# Mutating a minibinder against a Methanoculleus iron transport protein

Target, the periplasmic component of an ABC-type Fe3+-hydroxamate transport system from Methanoculleus: MVHAILVCLGVTSDADLARIWAGVIRDDFIHDLHGKIQRIDGYLGLIRELGERSGRPEAAERLASYISDQVALVSSAVEGCRRPRVYYSMGTPLFALNAERFEMDLVEAAGGDPVNRRIERAGKPGVNITPEEFAAFNPEYIFISGFLSAPASDYLAACRRMGLSADAIELGRVYTMPPGWDFGNPRWVLGLTAIAGTLHPERAKFDIAAEQDRFYRTFYGTSAAAVSGNRSFYRP

Starting binder, 82 residues: MTAKELYDKVIDEYGYGGDLDKEKLKEFIDLVDEKKPEYKKMSEDERVKLIKKLYSELKKLFPNLDEDRLDNIFYEVIKYLK

The site centred on the target's N-terminal region, including H3 and a helix carrying D14, A18 and W21, with loop residues such as F147 and N185 also contributing. The binder met it mainly with helices 3 and 4. Structures and binding effects alike came from computational prediction, not measurement. Each step mutated the template, meaning the best design so far, and was compared with it.

## 1. V48F

V48, in binder helix 3, lay against target A18 and R19. Phenylalanine here was predicted to weaken binding sharply, and no reliable complex emerged. A ring was probably too bulky so close to the target helix.

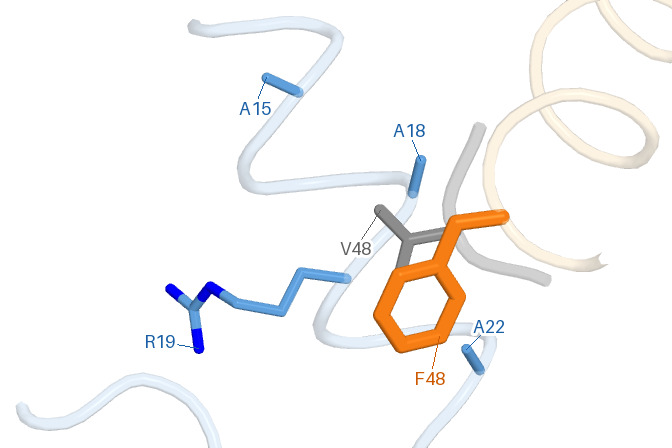
V48F beside target A18 and R19, with the old side chain gray, the new one orange and target residues blue. Only one of the repeated predictions is pictured each time, with dashes for its possible hydrogen bonds; the text goes by what most predictions agree on, which may be fewer bonds.

## 2. D68Q and F74A

In binder helix 4, D68 hydrogen-bonded to target N185 and formed a salt bridge with R187, while F74 rested on target W21. The pair weakened predicted binding severely, leaving the placement uncertain. Losing either the charge or the aromatic contact could have been responsible.

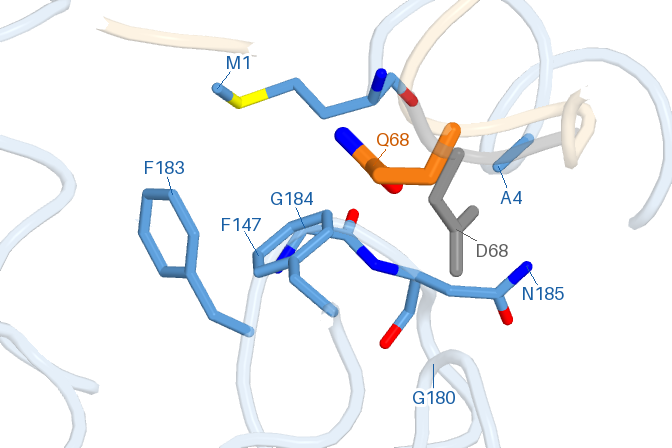
D68Q, overlaid on the template's pose, near target G180 and N185.

## 3. K52F

K52, in binder helix 3, touched target D14. Predicted binding weakened with phenylalanine, and the binder had no dependable position. A rigid ring may have fitted poorly where a flexible chain had been.

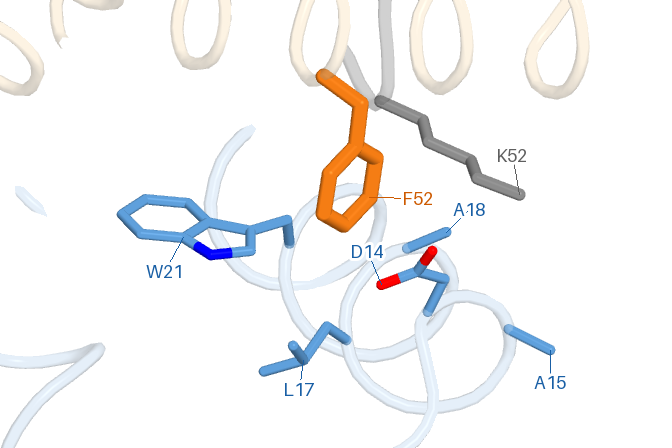
K52F with target D14, A15 and A18.

## 4. D66N

The binder's loop residue D66 only grazed target F147. Asparagine was predicted to strengthen binding, and this variant became the template.

N66 merely brushed target P179, but elsewhere binder D12 reached target K124, binder Y39 met target I25, and binder Y75 hydrogen-bonded to the backbone of target I30. Removing the charge may have helped the binder settle, though the local contacts did not explain the gain.

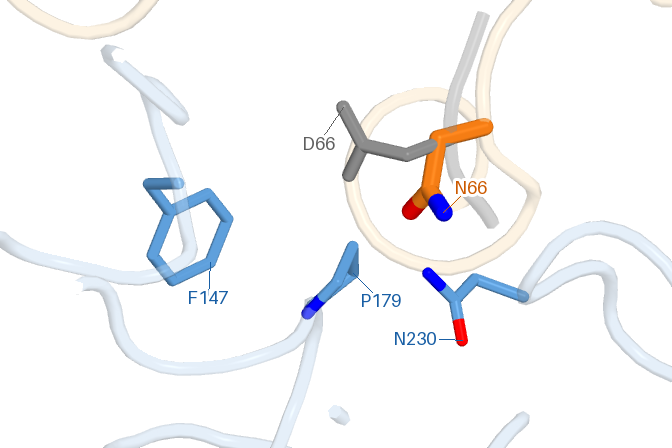
D66N near target F147 and P179.

## 5. D19L

D19, in a binder loop, had no consistent target contact. Leucine was predicted to weaken binding. It did reach target L148, but binder Y55 lost its hydrogen bond to target H3, and binder D68 lost its bonds to target N185 and R187. The added hydrophobic contact apparently came with an unfavorable shift.

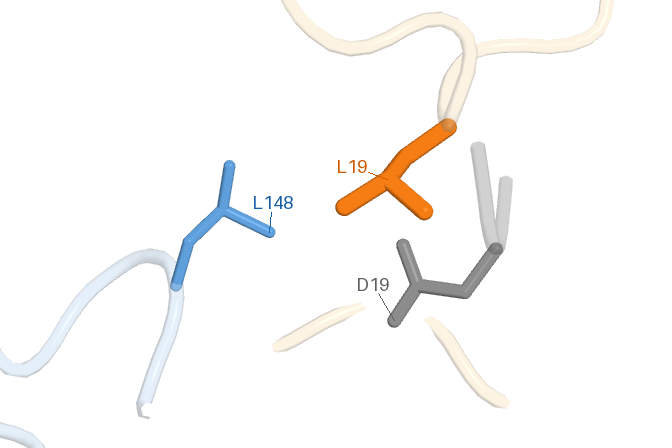
D19L next to target L148.

## 6. Y75K

Y75, in binder helix 4, nestled against target W21, I30 and L33 and hydrogen-bonded to the I30 backbone. With lysine, predicted binding was much weaker and no convincing arrangement remained. A slim, charged side chain probably could not replace the ring in this hydrophobic patch.

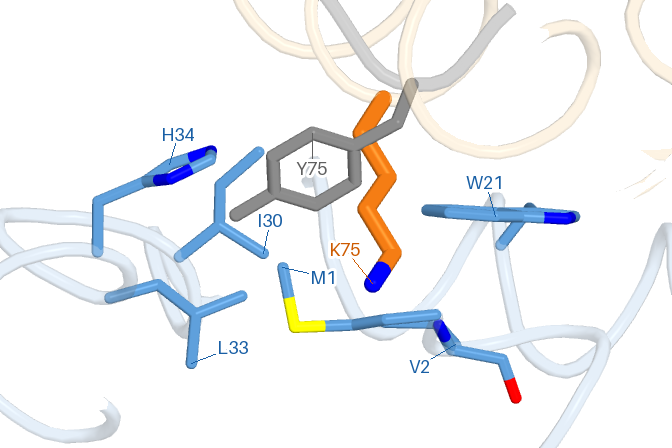
Y75K, superimposed on the template's pose, among target W21, I30 and L33.

## 7. Y55M and Y75K

Y55, in binder helix 3, hydrogen-bonded to target H3, while binder Y75 occupied the patch just described. Replacing both was predicted to weaken binding greatly, again without a trustworthy complex. Y75K alone had done the same, so this said little about M55.

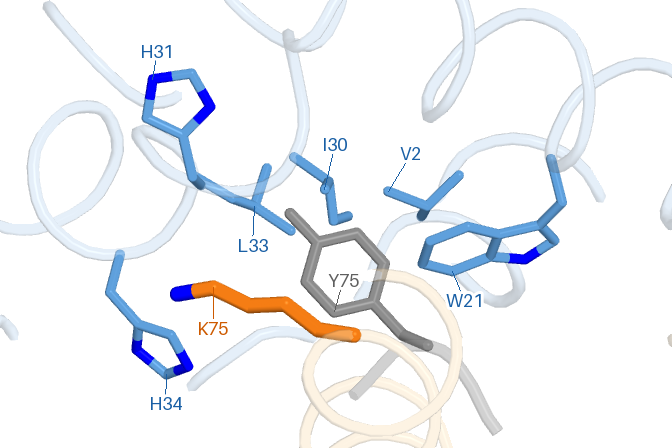
Y75K with target W21, I30 and L33.

## 8. K59V

K59, in binder helix 3, formed a salt bridge with target D14. Valine brought a large drop in predicted binding and left the docking unresolved. It could not pair with D14, and its branched side chain suits helices poorly, so either effect may have contributed.

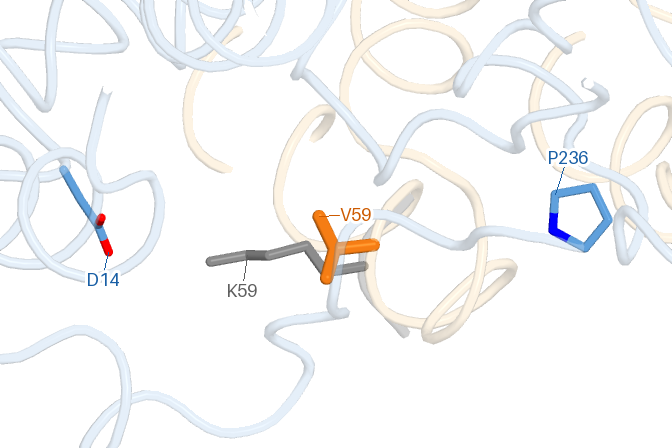
K59V near target D14 and P236.

## 9. Y16F and K79E

The binder's loop residue Y16 contacted target M90, F147 and L148, and K79 in helix 4 just reached target I30. Together the mutations were predicted to weaken binding.

F16 touched target M90, G91 and L148, and binder D68 gained a hydrogen bond to the target G180 backbone. E79 leaned on target I30 but sat near the negative D28. Repulsion was a plausible cause, though the missing tyrosine hydroxyl could also have mattered.

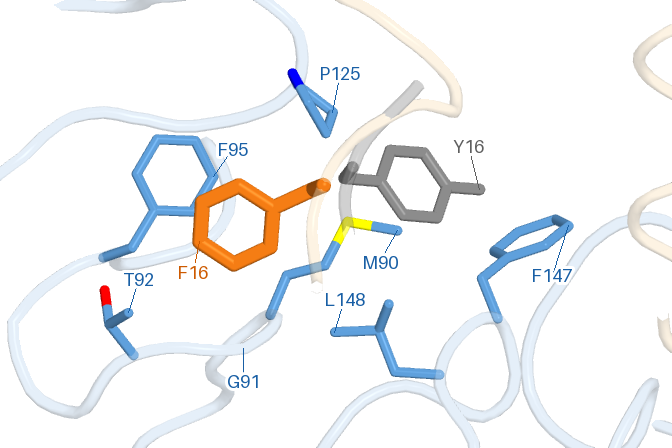
Y16F among target M90, G91, F147 and L148.

## 10. D71E

D71, in binder helix 4, sat against target H3. Glutamate weakened predicted binding drastically, with no well-defined pose. As the charge was unchanged, the extra length was the likely problem.

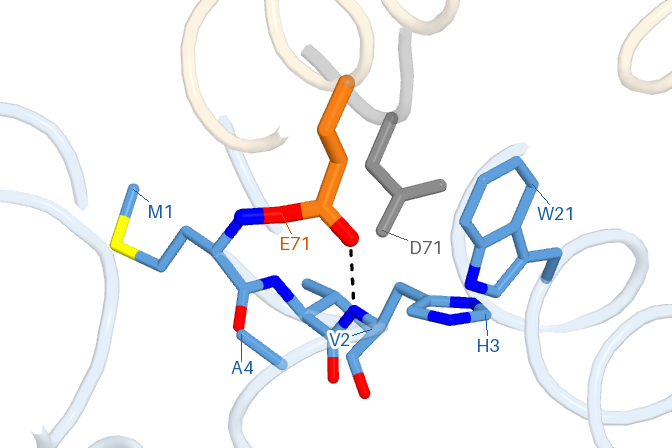
D71E by target M1, V2, H3 and A4.

## 11. K52M and Y55M

Binder K52 touched target D14, and binder Y55 hydrogen-bonded to target H3. Two methionines were predicted to strengthen binding greatly, and both entered the template.

M52 spread over target D14, A15 and A18, while M55 met D14 and L17. Flexible nonpolar chains probably followed this helix face well, though neither mutation was tested alone. Among other shifts, binder E67 gained a salt bridge with target R187, and binder K59 lost its bridge to target D14, suggesting that this bridge was dispensable here.

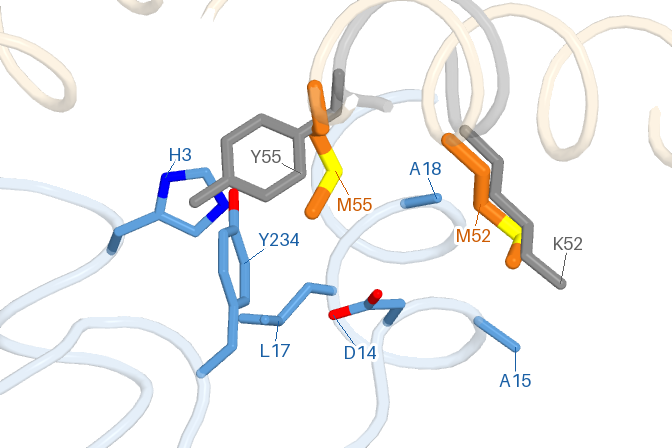
K52M and Y55M against target D14, A15, L17 and A18.

## 12. F28L and R69Q

F28, in binder helix 2, made no lasting target contact, whereas R69 in helix 4 lay on target F147. Predicted binding weakened with this pair.

L28 stayed off the interface, and Q69 kept touching F147 while adding a hydrogen bond to its backbone. However, binder Y16 lost target M90 and P125, and binder N66 lost target P179. Either altered packing within the binder or the loss of arginine could have been the cause.

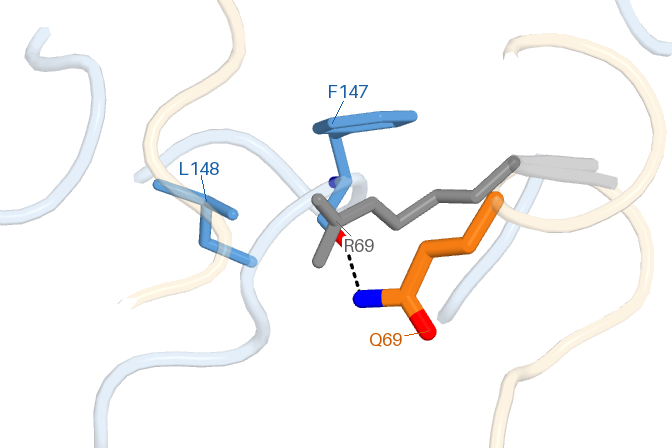
R69Q beside target F147 and L148.

## 13. D71E and I78L

In this template, binder D71 hydrogen-bonded to the backbone of target M1, V2, H3 and A4. I78, also in helix 4, touched target W21 and I25. The combination was predicted to weaken binding heavily.

L78 retained both partners. E71 lost the bond to A4 and reached target W21, while binder I51 lost its W21 contact and binder Y14 and Y39 lost contacts too. As in step 10, glutamate seemed too long, although I78L may have contributed.

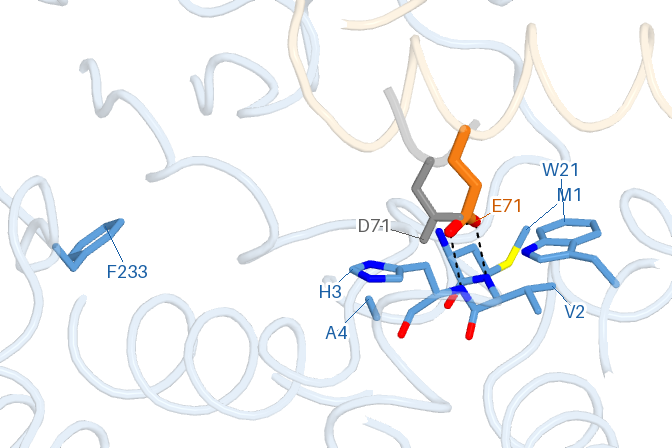
D71E with target M1, V2, H3, A4 and W21.

## 14. K79I

Binder K79 rested on target I30. Isoleucine strengthened predicted binding and was carried into the template.

I79 contacted both I30 and H31 of the target, probably suiting this edge of the hydrophobic patch better than a charged chain. Binder Y75 gained a hydrogen bond to the target D32 backbone, and binder D12 paired with target K124, although the salt bridge from binder E44 to target R26 disappeared.

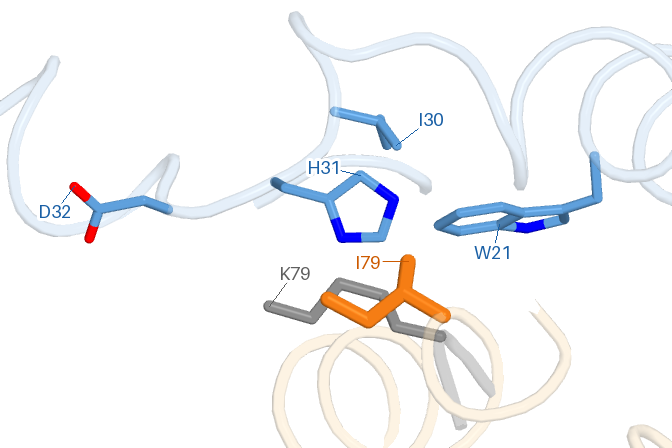
K79I next to target I30 and H31.

## 15. R69K

Binder R69 still lay on target F147. Lysine preserved the charge but was predicted to weaken binding. K69 kept the contact, and binder Y16 gained target P125 and F147, yet Y16 lost its hydrogen bonds to target T92 and binder Y14 lost F147. Arginine's broad, flat end may have organized this corner better.

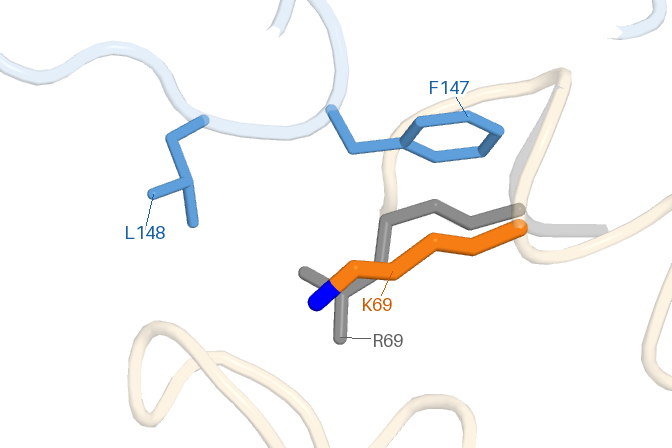
R69K beside target F147 and L148.

## 16. D71V and I79W

Binder D71 held the target's N-terminal backbone, and binder I79 touched target I30 and H31. Predicted binding fell steeply with the two mutations, and no credible pose was found. Valine's side chain could not accept aspartate's hydrogen bonds, and tryptophan may have been oversized, but their effects were not separated.

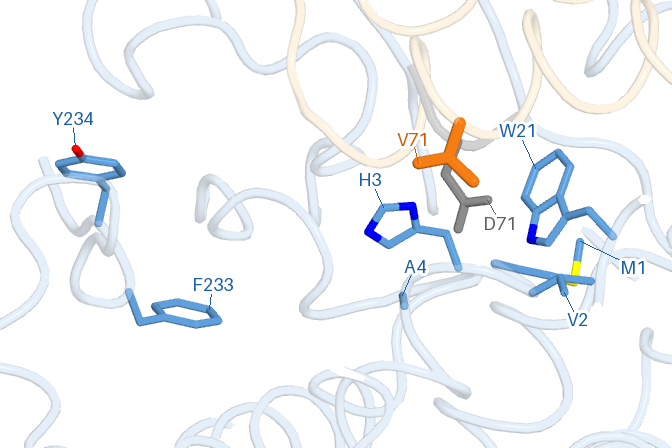
D71V near target M1, V2, H3 and A4.

## 17. R69Q and F74L

Binder R69 contacted target F147, and binder F74 sat against target H3 and W21. This pair was predicted to weaken binding substantially, leaving the complex ill-defined. Leucine may have covered those rings less well, though R69Q could have shared the blame.

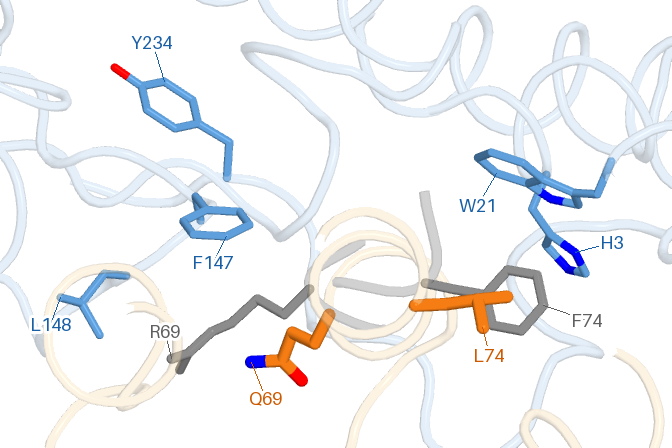
R69Q and F74L with target H3, W21 and F147.

## 18. Y75L

Binder Y75 now touched target M1, W21, I30 and L33 and hydrogen-bonded to the backbone of I30, D32 and L33. Leucine made predicted binding much weaker. It kept M1, W21 and L33 but lost I30 and the hydrogen bonds. Hydrophobicity alone appeared insufficient without tyrosine's reach and hydroxyl.

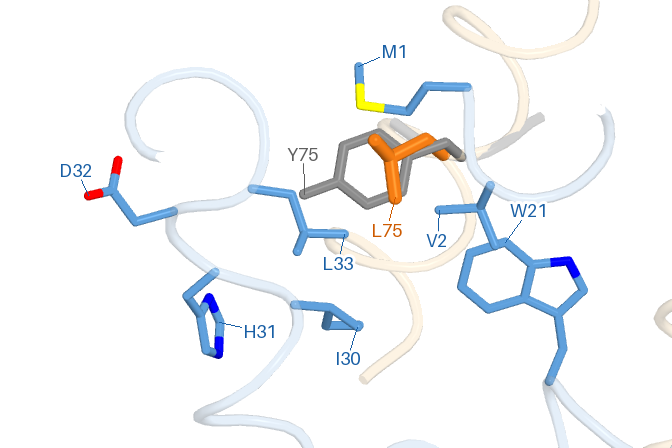
Y75L among target M1, W21, I30 and L33.

## The final design

The best design came from step 14 and carried K52M, Y55M, D66N and K79I. It was predicted to bind much more strongly than the start, with a confidently modelled interface.

Final sequence: MTAKELYDKVIDEYGYGGDLDKEKLKEFIDLVDEKKPEYKKMSEDERVKLIMKLMSELKKLFPNLNEDRLDNIFYEVIIYLK

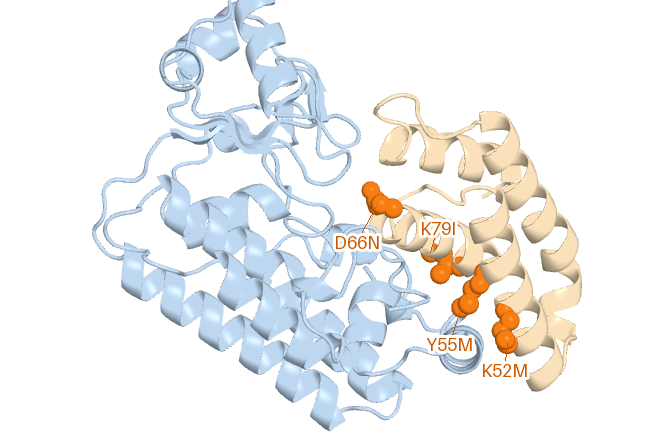
The final complex, with the target pale blue, the binder pale orange and side chains differing from the start as orange spheres.

## What this target wants

The predictions favored two anchors on binder helix 4: a short aspartate at 71 to hydrogen-bond with the target's N-terminal backbone, and tyrosine at 75 to fill the patch around target W21, I30 and L33 while bonding to its backbone. Isoleucine at 79 extended that packing. Binder F74 and D68 also looked worth keeping, though they were only changed in pairs.

Along the target's D14 to A18 stretch, the predictions favored compact V48 and flexible methionines at binder 52 and 55, with K59 retained. Near target F147, they preferred arginine at binder 69 and neutral asparagine at 66. They argued against phenylalanine at 48 or 52, leucine at 19, a longer acid at 71, lysine or leucine at 75 and, less certainly, a negative charge near target D28.